Minibinder variants against a bacterial zinc finger CHC2-type domain-containing protein

Target sequence: MSLPIERVKDQLDIVSYIQTYVPSLKKAGRTYKACCPFHNEKTPSFVVNPETQQWRCYGSCATGGDIFSFAMKYHNWTFAEALTELAKHANVELKPQNAAAKAAARG

Starting binder sequence: MSPEERLFTFEQMASYPGLSPEMAEQMFGYLKEMSPEEKELAREIVLERAPEKYRELLEELTENPTEERAERLVRRIRENQ

The predicted pose of the binder on its target:
Amino acid sequence: MSLPIERVKDQLDIVSYIQTYVPSLKKAGRTYKACCPFHNEKTPSFVVNPETQQWRCYGSCATGGDIFSFAMKYHNWTFAEALTELAKHANVELKPQNAAAKAAARG
Amino acid sequence: MSPEERLFTFEQMASYPGLSPEMAEQMFGYLKEMSPEEKELAREIVLERAPEKYRELLEELTENPTEERAERLVRRIRENQ
């Protein structure tokens, strides 16, 4: 059985998710571009790749990642918060009965 | 946070190939608070699920969580970004 984090990644599209928060994100060839939401710059340095499901800022931030890193950085969330909120978006259950028991079991 | 919730959250991060420096710091914090029984379970999680590129560093951090070992993991993560 796949882990919740894997299921969340499989169910969500990074472009659709980011467009909710960065509505200026527009298709530019095979990628999507906008001015970066994490720093103040006029050049559209923020790139989202739908094939790799990753984003990157080529401007002063010089950072990138996937949907989890975007959500954590944009909302200032811990991983636990990001997992909880993204799981809601993906309709993925995070705490199946005995999740801790499964982790405790040697199996 | 309960031991069960801590282990669940740790498992998600430890299995994640997109590990970030912020996640590594949170894992370090969890490991410092874990009981010996919890740490044994965390070690088993790492052995079973850690991505190859971080497995050795996660194993040593889990075995003995020190600032030096956490810094080594963070450095490796930044090198892969």

All structures and effects on binding described here are computed, and none is measured experimentally.

1. T9S+E11D shortens two side chains in binder helix 1, where Thr9 rests on target Phe79 and Ala80, and Glu11 on target Leu3. The variant ranks worse than the starting design, which remains the incumbent. Ser9 keeps only Phe79 and Asp11 has no stable partner, so the smaller residues probably cover too little of this nonpolar surface.

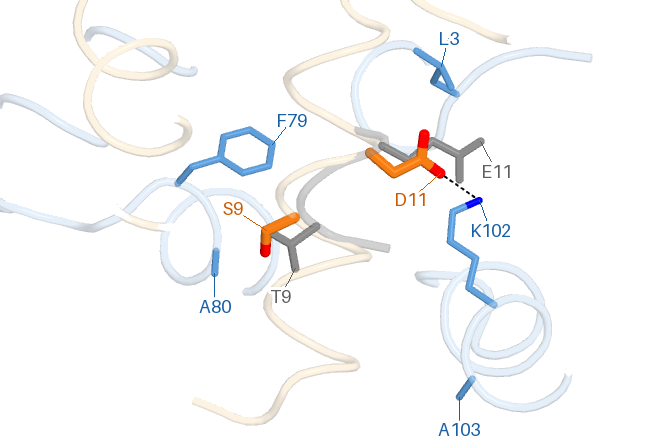
T9S+E11D near target Leu3, Phe79 and Ala80, with old side chains in gray, new ones in orange and target residues in blue. Each close-up shows one of several predicted models, with close polar atoms joined by dashes; the text follows the consensus of the predictions, so the two can differ.

2. Y16D+A70Y alters a loop and helix 5. Binder Tyr16 touches target Ile5, Lys9 and Phe68 and hydrogen-bonds to Asp66, while binder Ala70 has no steady contact. Predicted affinity rises, and both changes are carried forward. Asp16 keeps Ile5 and forms a salt bridge with Lys9, which may outweigh repulsion from nearby Asp66. Tyr70 does not engage the target, although its contribution cannot be separated.

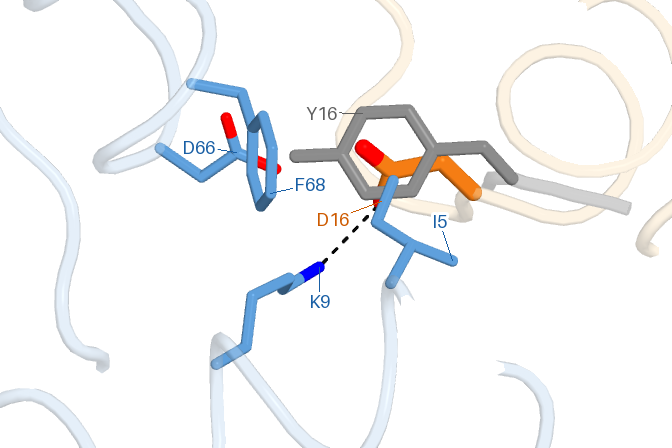
Y16D beside target Ile5, Lys9, Asp66 and Phe68.

3. D16T+M23Q replaces the binder's salt-bridging Asp16 and its Met23, which lies against target Phe68 and Phe79 from helix 2. This is a far poorer predicted binder than the incumbent. No reliable pose emerges, but losing both a charge pair and a nonpolar partner for the aromatic rings is a plausible cause.

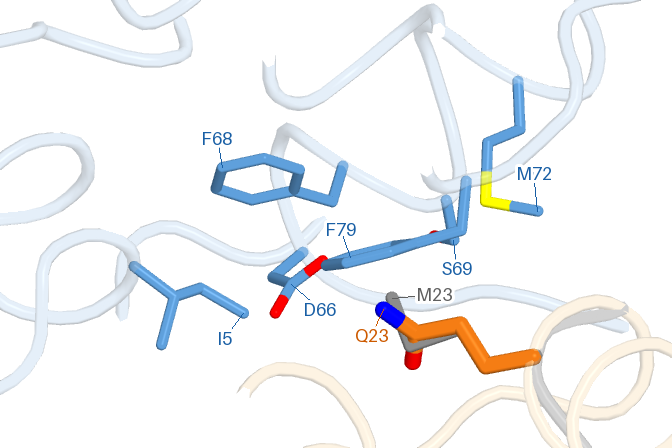
M23Q overlaid on the earlier pose, near target Phe68, Met72 and Phe79.

4. E4P+L41R changes binder Glu4, which grazes target Ala100, and Leu41 in helix 3, which contacts target Ala103 and Arg106. The pair is predicted to impair binding and is dropped. The binder docks differently, with neither new residue holding a contact. Proline may disturb helix 1, or the new arginine may be repelled by Arg106.

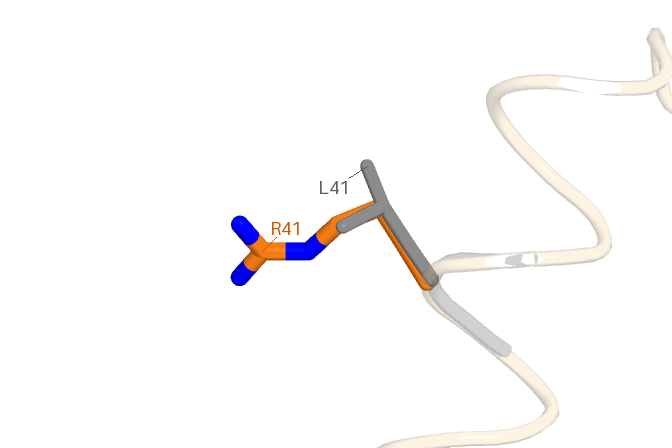
L41R, with the old binder overlaid on the new pose.

5. Q12N+E44H involves helices 1 and 3. Binder Gln12 sits among target Pro4, Ile5, Phe79 and Leu83 and hydrogen-bonds to the Ile5 backbone; binder Glu44 forms a salt bridge with target Arg106. Predicted affinity falls sharply, so the incumbent stays. The variant cannot be placed with confidence. Asparagine may be too short to reach the backbone, and histidine lacks the negative charge that pairs with arginine.

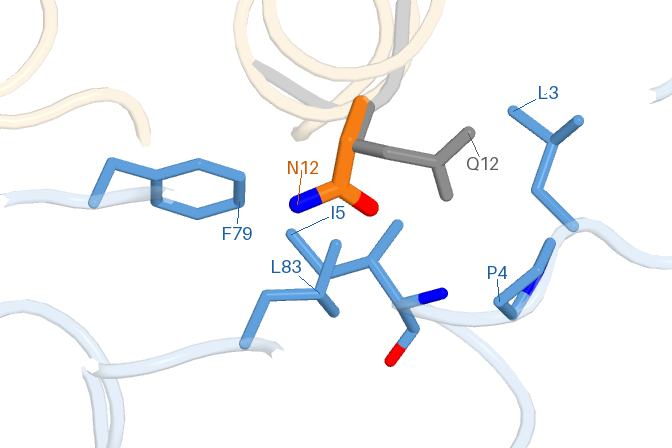
Q12N overlaid on the earlier pose, among target Pro4, Ile5, Phe79 and Leu83.

6. Q26N+R49K changes binder Gln26, which touches target Thr78 and hydrogen-bonds to the Phe79 backbone from helix 2, and Arg49 in helix 3, which leans on target Leu3. The variant ranks far worse and is set aside. Its docking is uncertain, leaving no contacts to show which change is responsible.

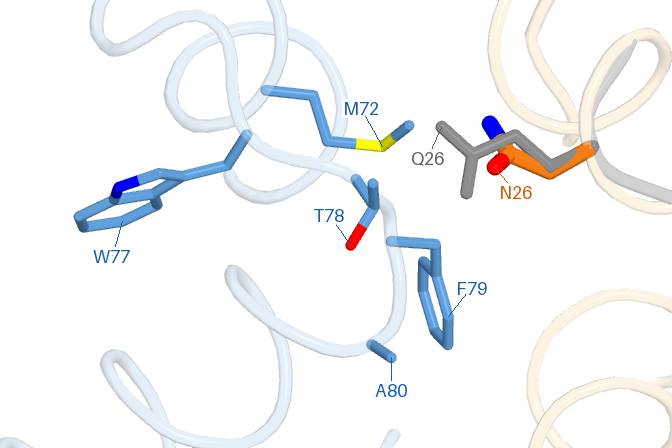
Q26N overlaid on the earlier pose, beside target Thr78 and Phe79.

7. T9N+T62I replaces binder Thr9, next to target Phe79 and Ala80, and Thr62 in helix 4, which has no regular target partner. The result is a much poorer predicted binder, and neither change is kept. There is no dependable pose to inspect. A polar amide may suit the Phe79 surface badly, though an effect of Ile62 on the binder's fold is also possible.

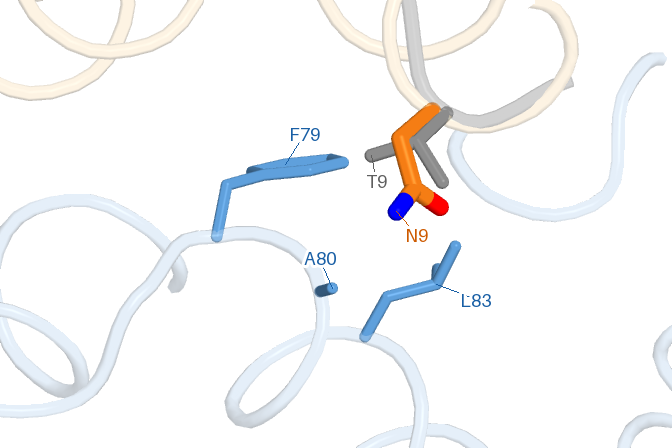
T9N overlaid on the earlier pose, facing target Phe79, Ala80 and Leu83.

8. E5L+Q26N changes binder Glu5, which has no steady contact, and again shortens Gln26 beside target Thr78 and Phe79. The variant ranks better and becomes the incumbent. Asn26 preserves the Thr78 contact and the backbone hydrogen bond and adds packing against Phe79. Leu5 stays off the target but could stabilize helix 1, so either change may help. Since asparagine is acceptable here, R49K becomes the likelier cause of the result in variant 6.

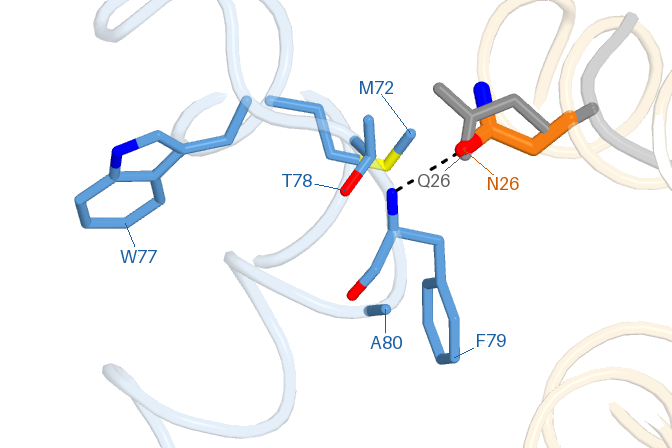
Q26N with target Trp77, Thr78, Phe79 and Ala80.

9. E4F+R49K replaces binder Glu4, now resting on target Ala100, and Arg49, still on target Leu3. The pair is predicted to impair binding severely and is discarded. No trustworthy pose results. Both variants containing Lys49 fare badly, suggesting that lysine cannot replace arginine's broad guanidinium group, although neither isolates that change.

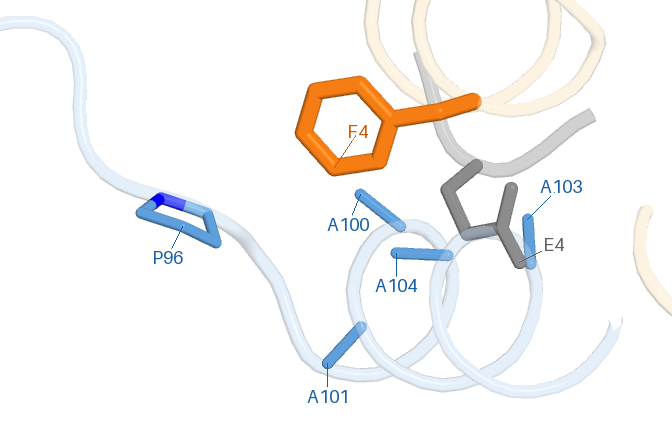
E4F near target Pro96, Ala100 and Ala103.

10. D16Y+L41K restores tyrosine where binder Asp16 meets target Ile5 and Lys9, and replaces binder Leu41, which touches target Arg106. Predicted affinity falls steeply, and the incumbent holds. Tyr16 contacts Ile5 and Lys9 and hydrogen-bonds to target Asp66, but cannot form the salt bridge. Lys41 has no stable contact, and the binder also loses Glu11's contact with target Leu3 and Glu22's salt bridge with target Lys73. Together with variants 2 and 3, this suggests a preference for negative charge at position 16.

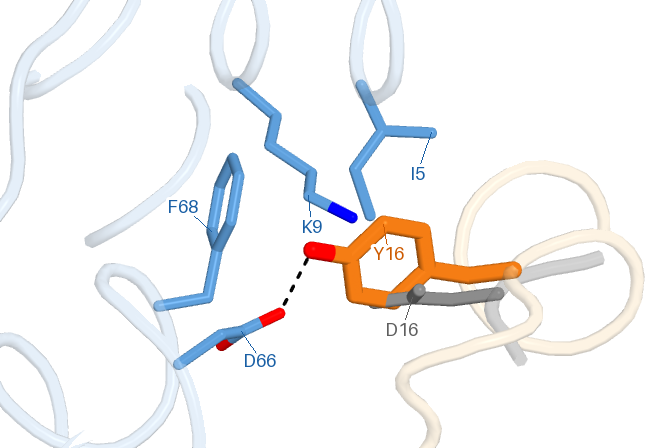
D16Y among target Ile5, Lys9, Asp66 and Phe68.

11. Q12L+Y30E changes binder Gln12, which touches target Pro4, Ile5 and Phe79 and bonds to the Ile5 backbone, and Tyr30, which only brushes target Ala80. This variant ranks far worse and is not retained. Leu12 contacts target Leu3, Pro4 and Phe79 without the hydrogen bond, Glu30 finds no partner, and binder Asp16 loses Ile5. Taken with Q12N, this hints that position 12 needs both glutamine's reach and its amide.

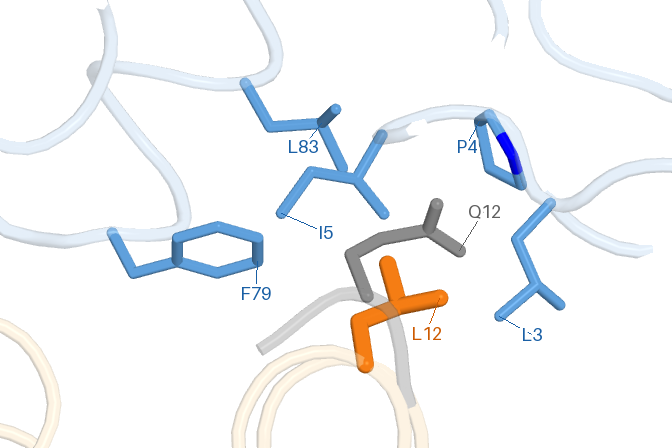
Q12L surrounded by target Leu3, Pro4, Ile5 and Phe79.

12. T9L+Q81E replaces binder Thr9, on target Phe79 and Ala80, and the terminal Gln81, which hydrogen-bonds with target Arg56, Thr63 and Gly64. The pair is predicted to improve binding, giving a new incumbent. Leu9 retains both neighbors, while Glu81 keeps a hydrogen bond to Thr63 and forms a salt bridge with Arg56. A better hydrophobic match, the new charge pair or both may outweigh the lost salt bridge between binder Glu22 and target Lys73.

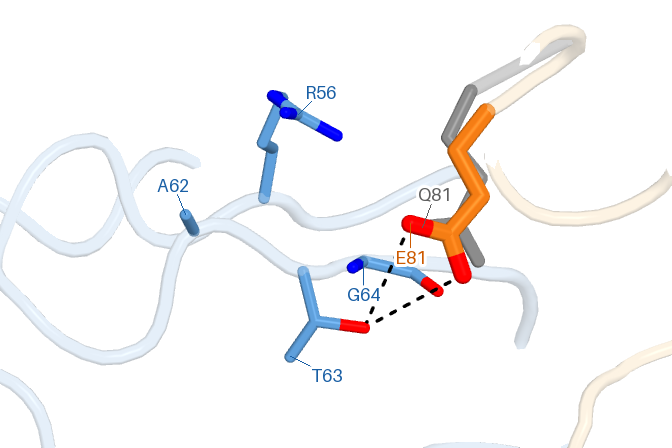
Q81E beside target Arg56, Ala62, Thr63 and Gly64.

13. E4L+F8I alters helix 1, where binder Glu4 skims target Pro96 and Ala99, and binder Phe8 nestles against target Pro4, Leu83 and Pro96. It is a far poorer predicted binder, so both changes are dropped. The pose shifts: Leu4 meets target Pro96 and Ala105, Ile8 lies along target Leu94 to Pro96, and binder Asp16 leaves target Ile5 and Lys9. The aromatic ring may be what holds the helix in register.

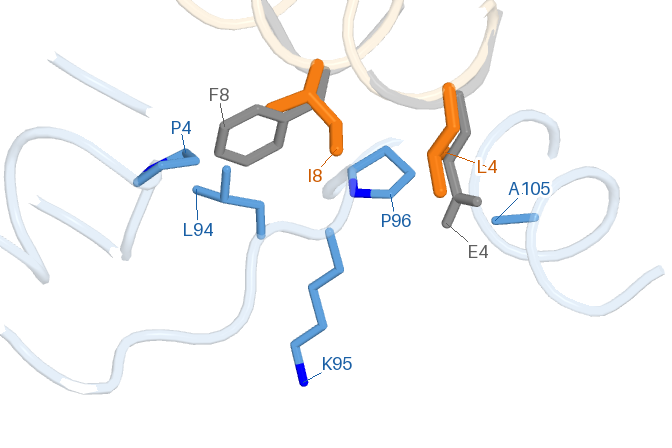
E4L+F8I near target Pro4, Leu94, Pro96 and Ala105, with the old binder overlaid on the new pose.

14. E11F+E22V puts hydrophobic residues in place of binder Glu11, on target Leu3, and Glu22, on target Met72. Predicted affinity falls a long way, leaving the incumbent unchanged. The complex is not modelled with confidence, and the old contacts, both with nonpolar residues, do not explain the loss.

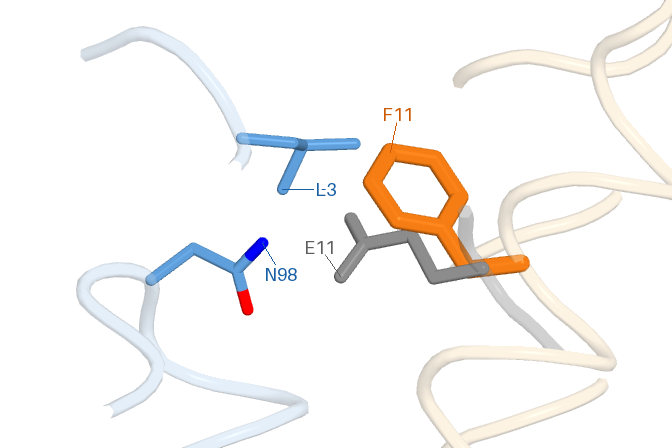
E11F with target Leu3 and Asn98.

15. S15I+R49Q changes two binder residues around target Leu3, which Ser15 touches lightly and Arg49 lies against. The variant ranks much worse and is rejected. It has no convincing pose. Another replacement of Arg49 thus accompanies a large loss, which supports a role for arginine, though the branched Ile15 could also strain helix 1.

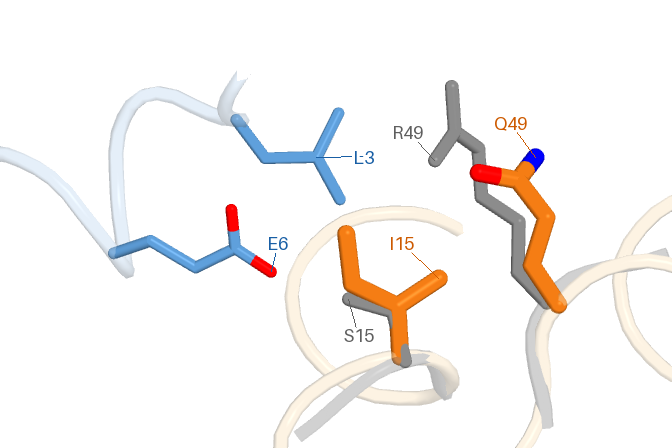
S15I+R49Q overlaid on the earlier pose, near target Leu3 and Glu6.

16. M13F+E22D replaces binder Met13, against target Phe79, and shortens binder Glu22, against target Met72. These changes are predicted to impair binding greatly and are not kept. The binder's placement is unresolved. A rigid ring may not fit where flexible methionine does, or position 22 may need glutamate's length, which valine also lacks.

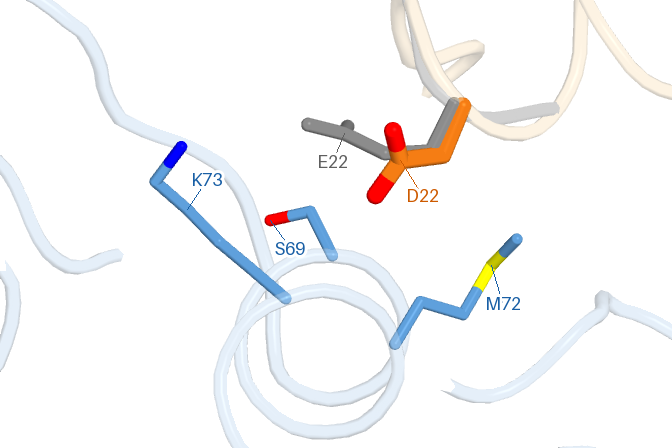
E22D overlaid on the earlier pose, beside target Ser69, Met72 and Lys73.

17. L9Y+S15E changes binder Leu9, on target Phe79 and Ala80, and Ser15, at the edge of target Leu3. The variant ranks worse, and the incumbent stands. In a different pose, Tyr9 touches target Ile5, Phe68 and Phe79 and hydrogen-bonds to target Lys9 and Asp66, while Glu15 has no lasting contact. Tyrosine may be too large and polar for the original site, and its new contacts apparently do not compensate.

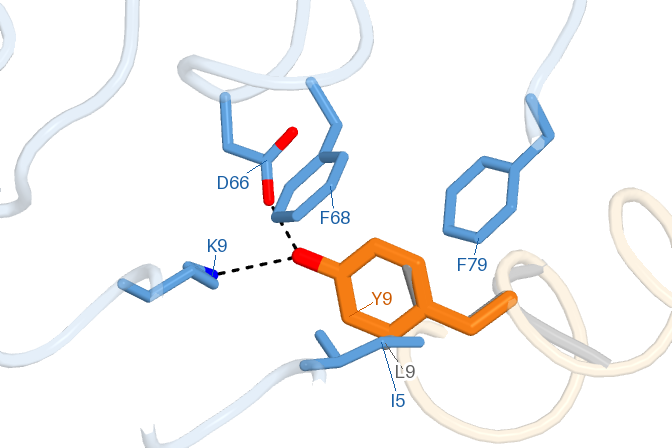
L9Y near target Ile5, Lys9, Asp66, Phe68 and Phe79, with the old binder overlaid on the new pose.

The best design is variant 12, which carries E5L+T9L+Y16D+Q26N+A70Y+Q81E. It ranks far better than the start, and its interface is predicted with confidence.

Final binder sequence: MSPELRLFLFEQMASDPGLSPEMAENMFGYLKEMSPEEKELAREIVLERAPEKYRELLEELTENPTEERYERLVRRIRENE

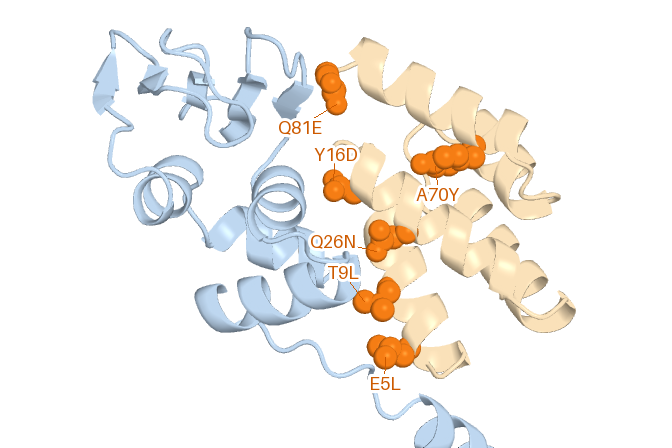
The final complex, with the target in pale blue, the binder in pale orange and side chains that differ from the start as orange spheres.

Because every variant pairs two changes, the preferences of single positions are inferences. The predictions favor nonpolar cover of the target surface around Pro4, Phe68, Phe79, Ala80 and Leu83, supplied by an aromatic ring at binder position 8, leucine at 9 and flexible methionines at 13 and 23. They also favor amides that hydrogen-bond to the target backbone, with binder Gln12 reaching Ile5 and binder Asn26 reaching Phe79. Around this core, acidic residues at binder positions 16 and 81 pair with target Lys9 and Arg56, binder Glu11 and Arg49 lie against target Leu3, and binder Glu22 meets target Met72.

The predictions argue against small polar residues or tyrosine at binder position 9, removing the ring at 8, adding one at 13, and replacing Gln12, Asp16, Met23 or Arg49. They also disfavor variants with positive charge at 41, or with shorter or hydrophobic residues in place of the glutamates at 11 and 22.